The target was a TIGR02647 family protein from Pseudomonadota, or possibly one domain of it. Its site consisted of a short exposed strand, the loop following it, and neighbouring helix and loop surfaces. Every structure and effect on binding described here was computed, not measured.

Target sequence: MPYTPDLVHELNTLIRFDLETSQHGIKVHKTADPEVIAAVSRLHAKGLLTQVDGGYLTGLGRDAAEAAQALLTILTSSSTATATS

Starting minibinder, 80 residues: SNPFANLSEKELKEIAEKIYKKLGKKGTLELIKEIPASIPEDRGFQYIISSPEDAINVLADLIKRAPESKARLVREILAQ

Predicted complex (target, then binder):
């Protein structure tokens, strides 16, 4: 199953960034759910975030967040796209 | 000065719980977004809140570290 629970937590974290307005960093408090703390740590280890408890998106992190948002938008759309050749 | 700065973690959590009951989830999250802008270490960051318990714990920490103007706002909310 390629979209494991761990990857889903990482995707949900990436979606939290507002890519259209002011750039803000994020923080995860020590009392957050353990799966959220771990997901943010894994994103940092992958070079997508600047700090182990969050921080800012890196360049690669922004590419990942944009792809995650685009996929989420497509998958949650109620309208049917008509494919033409 | 901030009158909450010398309170215990238990006392701060109780205050945060009272605020949560008065303002609800939405109002509590608005305070969690507002107070960090006035704290140098937190300025520019937004907390990811993963549960109601997390919101209460984050708010308790913010109340302890808040500047006087935000501590006064907290006191006014508690007095309502």
């Amino acid at each position: 199953m390629p979209y494991t629970p761990d990857l889903v937590h990482e995707l949900n974290t990436l979606i939290r960034f507002d890519l259209e307005t002011s750039q803000h960093g994020i923080k995860v408090h020590k009392t957050a759910d353990p799966e959220v703390i771990a997901a943010v740590s894994r994103l940092h280890a992958k070079g997508l975030l600047t700090q182990v408890d969050g921080g800012y998106l890196t360049g690669l992190g922004r590419d990942a967040a944009e792809a995650a948002q685009a996929l989420l938008t497509i998958l949650t759309s109620s309208s049917t796209a008509t494919a033409t050749s | 000065s901030n009158p909450f700065a010398n309170l215990s973690e238990k006392e701060l959590k109780e205050i945060a719980e009272k605020i949560y009951k008065k303002l609800g989830k939405k109002g509590t999250l608005e305070l969690i977004k507002e107070i960090p802008a006035s704290i140098p270490e937190d300025r520019g960051f937004q907390y990811i809140i993963s549960s109601p318990e997390d919101a209460i714990n984050v708010l308790a920490d913010l109340i302890k570290r808040a500047p006087e103007s935000k501590a006064r706002l907290v006191r006014e909310i508690l007095a309502q």

The binder paired with that strand through backbone hydrogen bonds, from its Gly44, Gln46 and Ile48 to target Gly25 and Lys27. Its third helix lay against the target loop around His29, Thr31 and Ala32. Each round applied mutations to the best binder so far, the working design.

Round 1 made p.Asp42Ser, in a loop residue that formed a salt bridge with target Lys27. The modelled interaction was essentially unchanged, and the mutation was set aside. Serine found no lasting partner, and binder Glu41 lost its backbone hydrogen bond to the same lysine. The salt bridge apparently contributed little, as is common near solvent.

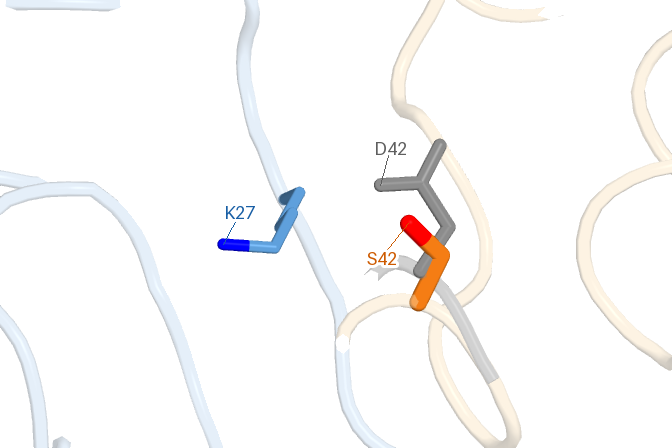
The p.Asp42Ser mutation beside target Lys27, with the old side chain gray, the new one orange and the target blue. These views use one predicted model apiece and draw its polar contacts as dashes; the discussion ignores those that don't recur across predictions.

Round 2 combined p.Asp42Glu, p.Ser51Asn and p.Asp54Tyr. Binder Asp42 paired with target Lys27, Ser51 grazed target Asp33, and Asp54, in the third helix, hydrogen-bonded to target Thr31 and the Ala32 backbone. By the model, the variant was far less likely to bind. It had no reliable placement. Losing the aspartate's hydrogen bonds was a plausible cause, though not an isolated one.

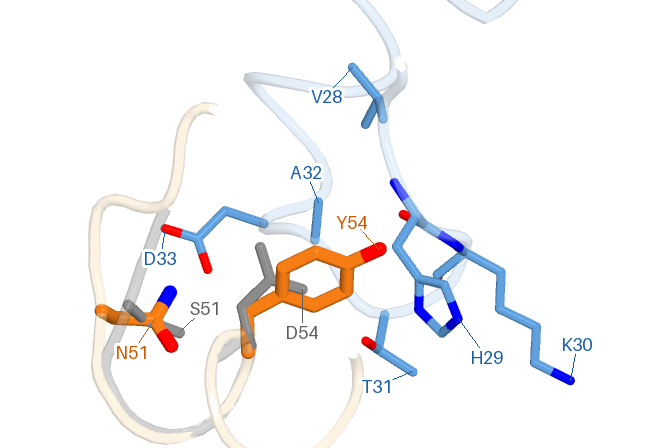
The p.Asp54Tyr and p.Ser51Asn mutations, laid onto the earlier pose near target Thr31, Ala32 and Asp33.

Round 3 tried p.Phe45Asn in the binder's strand, where the ring rested against target Gly25, Ile26, Lys27, Gly55 and Tyr56. The modelled interaction became much weaker. No convincing complex emerged, probably because a small polar amide could not replace the ring's nonpolar surface.

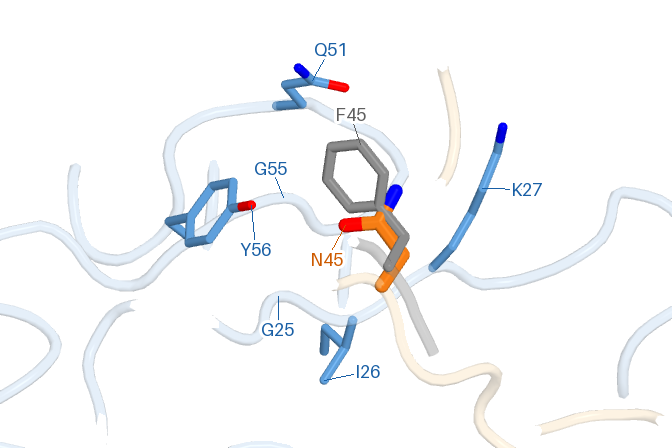
The p.Phe45Asn mutation among target Gly25, Ile26, Lys27 and Tyr56.

Round 4 replaced the same ring through p.Phe45Leu. This variant was expected to be a stronger binder and became the working design. Leucine touched the same target residues, while the pose shifted and binder Glu41 lost its backbone bond to target Lys27. A smaller hydrophobic side chain may have let the strands settle together more comfortably.

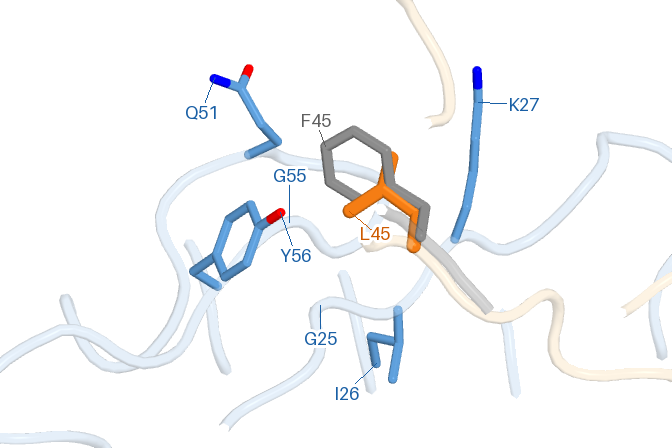
The p.Phe45Leu mutation among target Gly25, Ile26, Lys27 and Tyr56.

Round 5 introduced p.Asp54Leu, replacing the carboxylate that bonded to target Thr31 and Ala32. Binding became far less likely, by the model, and the binder could not be placed with confidence. Leucine's side chain resembles aspartate's in shape but accepts no hydrogen bonds, suggesting that this target loop needed a polar partner.

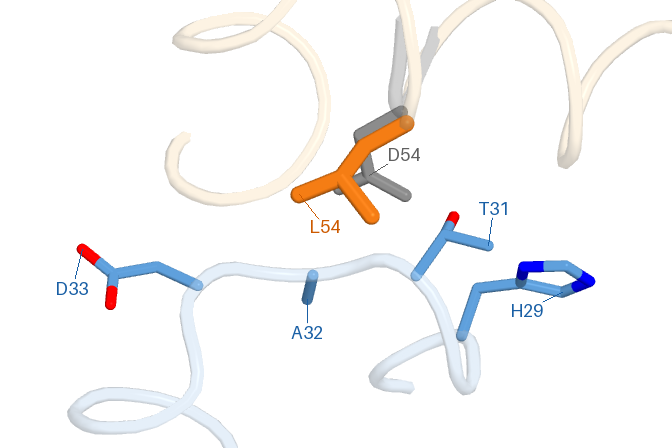
The p.Asp54Leu mutation, superposed on the earlier pose beside target Thr31 and Ala32.

Round 6 made p.Ala55Met, at a third-helix position with no persistent target contact. The modelled interaction grew stronger, and the mutation was carried forward. Methionine made no steady contact either, so the interface did not explain the gain; better packing within the binder was one possibility.

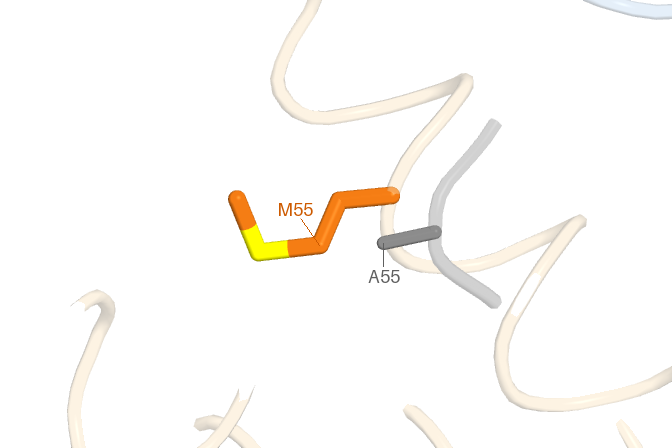
The binder's p.Ala55Met mutation, with no target residue near enough to draw.

Round 7 brought together p.Arg43Val, p.Leu45Met and p.Asp54Met. Binder Arg43 brushed target Tyr56, Leu45 covered the adjoining patch, and Asp54 held target Thr31 and Ala32. The result was expected to be a much weaker binder. Val43 had no stable contact, Met45 lost target Lys27, and Met54 kept only packing against target Ala32. Binder Ser50 also let go of target Asp33. The missing hydrogen bonds probably mattered, although any of the mutations could have contributed.

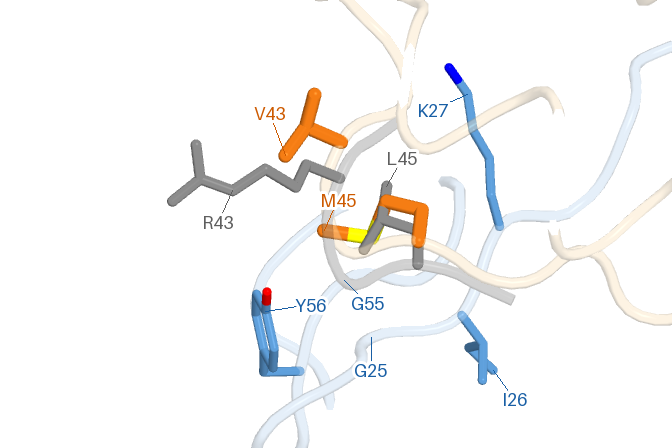
The p.Leu45Met and p.Arg43Val mutations near target Ile26, Lys27 and Tyr56.

Round 8 tested p.Tyr47Gln, p.Ser50Glu and p.Asp54Tyr. Binder Tyr47 lay against target Lys27 and His29, Ser50 bonded to the target Asp33 backbone, and Asp54 to target Thr31 and Ala32. The model made binding far less likely and gave no dependable arrangement. Losing Asp54 may have sufficed, but a glutamate near target Asp33 could also have been repelled.

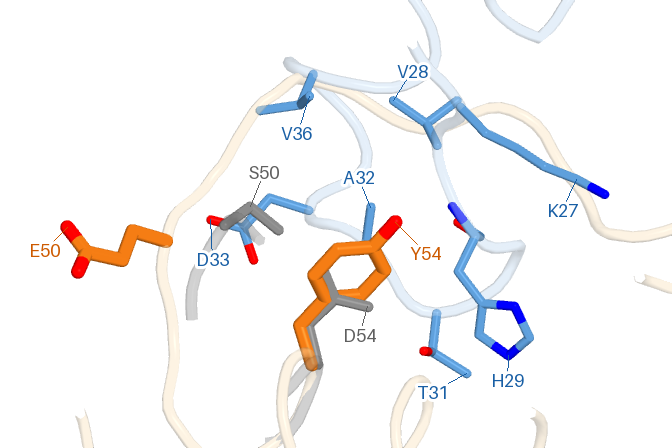
The p.Asp54Tyr and p.Ser50Glu mutations, overlaid on the earlier pose near target Thr31, Ala32 and Asp33.

Round 9 made p.Ser38Ala in the second helix, where the serine had no steady target partner. The modelled interaction stayed about the same, as did the lack of contact, and the working design was retained.

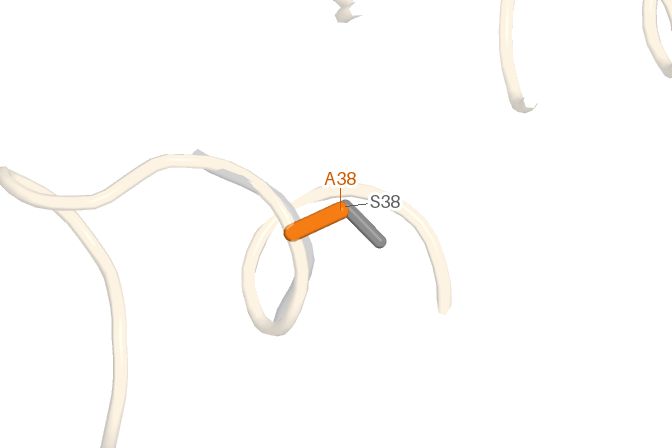
The p.Ser38Ala mutation, with no target residue within drawing range.

Round 10 joined p.Ser38Ala with p.Tyr20Phe and p.Glu76Ser, the latter two in the first and fourth helices. None of the old residues consistently touched the target. The variant was expected to be a stronger binder, and all three mutations entered the working design. The new side chains made no lasting contacts, but binder Ser50 gained packing against target Ala32. The benefit seemed indirect and could not be assigned to one mutation, although p.Ser38Ala alone had been neutral.

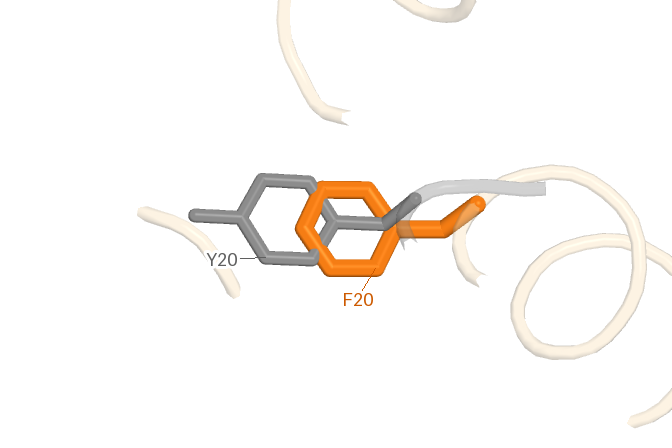
The p.Tyr20Phe mutation, with no target residue close enough to show.

Round 11 applied p.Leu45Ile, p.Gln46His and p.Asp61Leu. Binder Leu45 sat against the target strand and Tyr56, Gln46 paired with that strand and touched target His24, and Asp61 leaned on target His29. The modelled interaction weakened greatly, and the binder docked differently. Ile45 made only glancing contacts, His46 kept the backbone bond to target Lys27 and met His29, and Leu61 reached target Asp18 and His24. With everything rearranged, no single cause stood out.

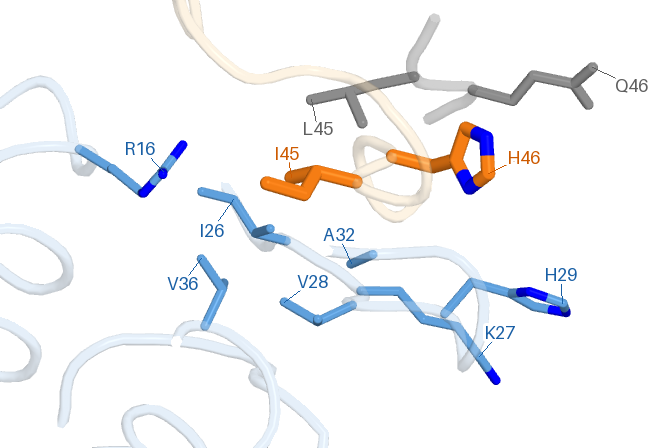
The p.Leu45Ile and p.Gln46His mutations near target Lys27 and His29, with the old binder laid onto the new pose.

Round 12 reversed a first-helix charge with p.Glu17Lys, where the glutamate had no regular target contact. The variant was expected to be a far weaker binder. Lysine likewise found no partner, and binder Ser50 lost its packing on target Ala32. That small change hardly explained so large an effect.

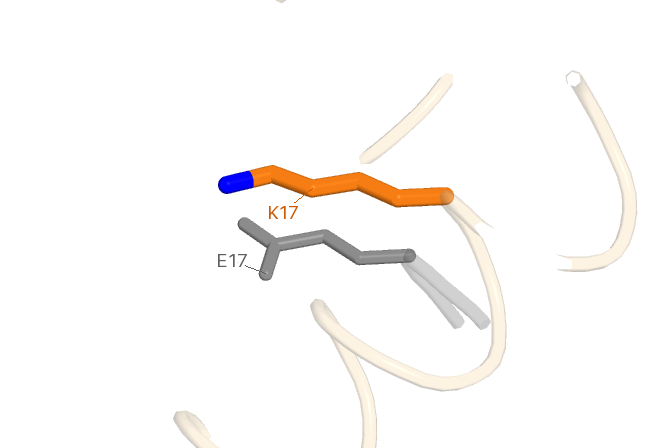
The p.Glu17Lys mutation, with no target residue near enough to appear.

Round 13 combined p.Gly44Asn, p.Gln46Tyr and p.Ile48Trp, all at residues paired with the target backbone. Binder Gln46 also touched target His24, and Ile48 nestled against target Arg16, Ile26 and Val28. The modelled interaction got much weaker. Yet the pairing survived, Tyr46 hydrogen-bonded to target His24, and Trp48 additionally reached target Thr13 and Val36. Binder Ser50 and Asp54 lost packing on target Ala32 and Thr31, respectively, so the added bulk may have eased the binder off that loop.

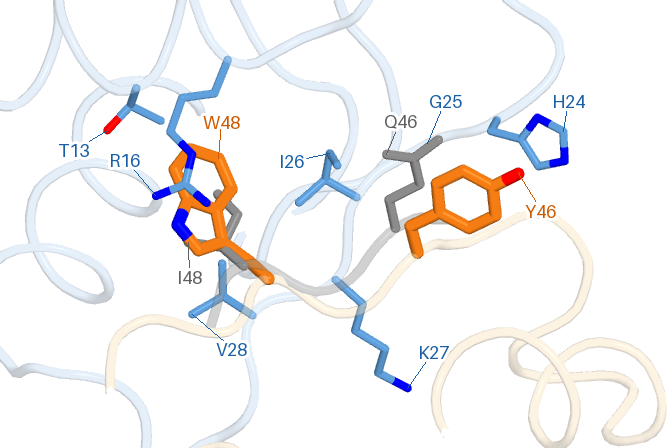
The p.Ile48Trp and p.Gln46Tyr mutations with target Thr13, Arg16, His24 and Ile26.

Round 14 made p.Tyr47Glu, in the strand residue lying across target Lys27 and His29. By the model, this binder was much less likely to bind. It had no well-defined position, suggesting that possible attraction to the lysine could not replace the ring's broad packing surface.

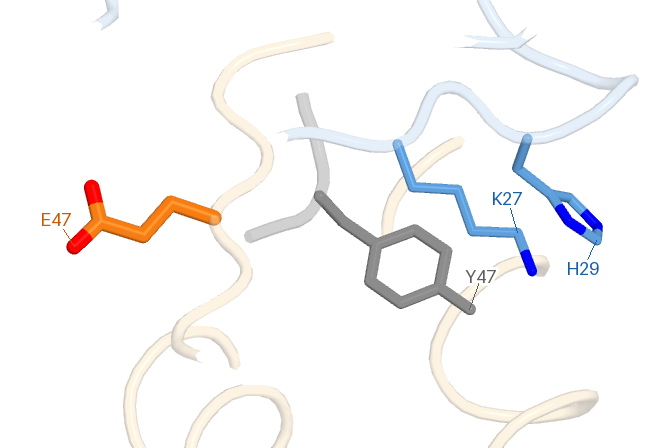
The p.Tyr47Glu mutation, placed on the earlier pose beside target Lys27 and His29.

Round 15 tried p.Gly44Asp, just before the binder's strand, where glycine's backbone bonded to target Gly25. The modelled interaction weakened sharply. That bond remained, but binder Ser50 and Asp54 lost the same packing as in round 13. Both variants replaced this glycine, so a side chain here may have disturbed how the binder sat.

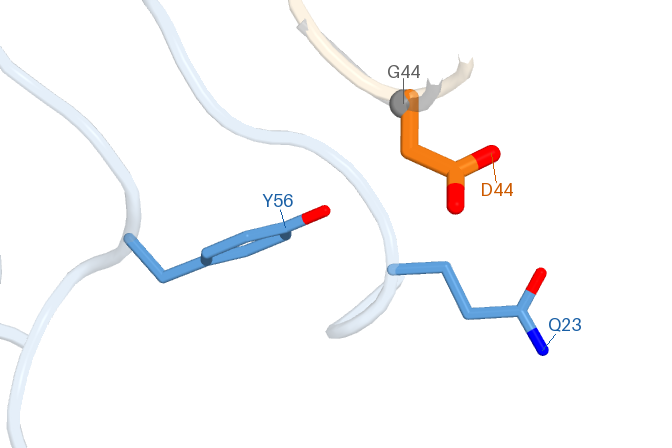
The p.Gly44Asp mutation near target Gln23 and Tyr56.

Round 16 introduced p.Ile48His, at the loop residue resting on target Arg16, Ile26 and Val28. A much weaker binder was expected. The pose changed, with histidine packing against and backbone-bonding to target Gly25, and the bond to target Lys27 gone. The polar ring presumably suited that largely nonpolar patch poorly.

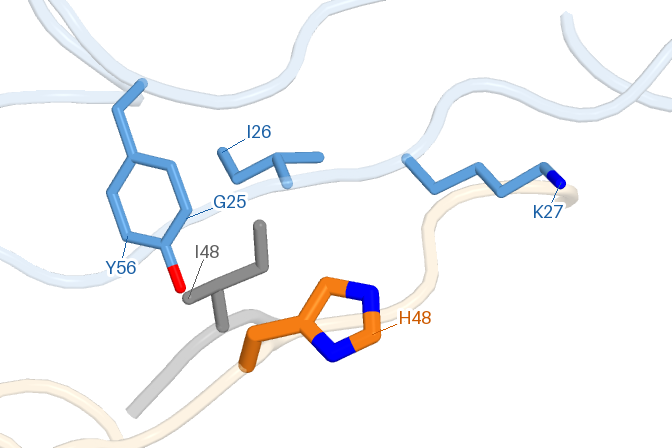
The p.Ile48His mutation near target Gly25, Ile26 and Lys27, with the old binder superposed on the new pose.

Round 17 made p.Arg43Pro, p.Leu45Ala and p.Ile48Pro. Binder Arg43 skimmed target Tyr56, while Leu45 and Ile48 both packed against target Ile26 and its neighbours. Binding was far less likely, by the model, with no trustworthy docking. Alanine removed hydrophobic surface, and proline lacks the amide hydrogen used in strand pairing; either could have contributed.

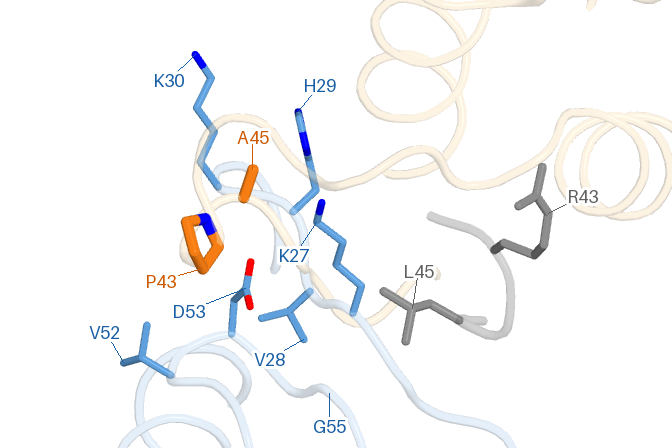
The p.Leu45Ala and p.Arg43Pro mutations, laid onto the earlier pose with target Lys27, Val28 and Gly55.

Round 18 tested p.Leu45Ser, where leucine covered target Gly25, Ile26, Lys27 and Tyr56. The modelled interaction became far weaker. As with asparagine, no credible complex formed, supporting a need for nonpolar bulk here.

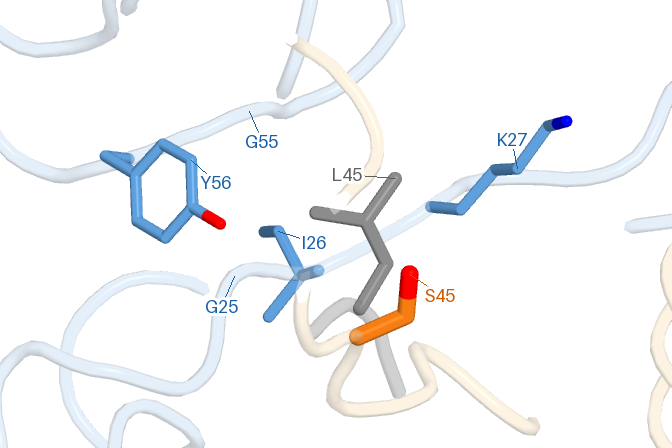
The p.Leu45Ser mutation among target Gly25, Ile26, Lys27 and Tyr56.

Round 19 made p.Asp61Thr, at the third-helix residue leaning on target His29. The variant was expected to be a weaker binder. Threonine only grazed that histidine, and binder Tyr47 lost contact with it. The salt bridge from binder Asp42 to target Lys27 also went. Binder Gln46 gained a hydrogen bond to target His24, and binder Arg65 no longer sat near the like-charged target lysine, but these changes apparently did not offset looser packing around target His29.

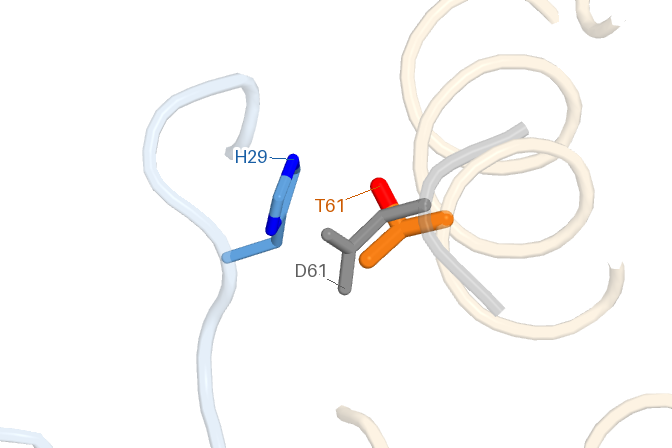
The p.Asp61Thr mutation beside target His29.

The best design came from round 10, carrying p.Tyr20Phe, p.Ser38Ala, p.Phe45Leu, p.Ala55Met and p.Glu76Ser. It was expected to be a much stronger binder than the start, and its interface was predicted with confidence.

Final sequence: SNPFANLSEKELKEIAEKIFKKLGKKGTLELIKEIPAAIPEDRGLQYIISSPEDMINVLADLIKRAPESKARLVRSILAQ

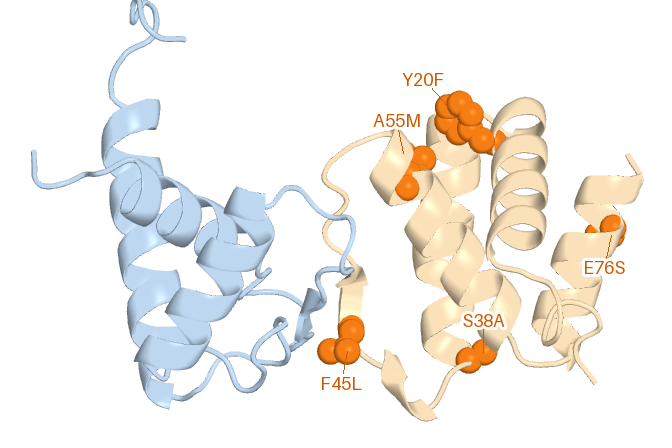
The final complex, with the target pale blue, the binder pale orange and side chains differing from the start as orange spheres.

The predictions favoured a binder whose Gly44, Gln46 and Ile48 paired with the backbone of target Gly25 and Lys27, supported by well-fitted side chains. Binder position 45 needed nonpolar bulk, with leucine preferred to phenylalanine. Position 47 suited an aromatic ring across target Lys27 and His29, and position 48 a medium hydrophobic residue against target Ile26 and Val28. At the target loop, the favoured arrangement had binder Asp54 hydrogen-bonding to target Thr31 and Ala32, Ser50 bonding to target Asp33, and Asp61 resting on target His29. The binder's Asp42 salt bridge appeared dispensable.

The predictions argued against small polar residues at binder position 45, glutamate at 47, histidine at 48, replacing Gly44 or Asp54, and adding bulk along the paired segment merely to gain contacts. Positions outside the interface also counted, for reasons the contacts left unclear: the model disfavoured binder Lys17, and favoured Met55 and the combination of Phe20, Ala38 and Ser76.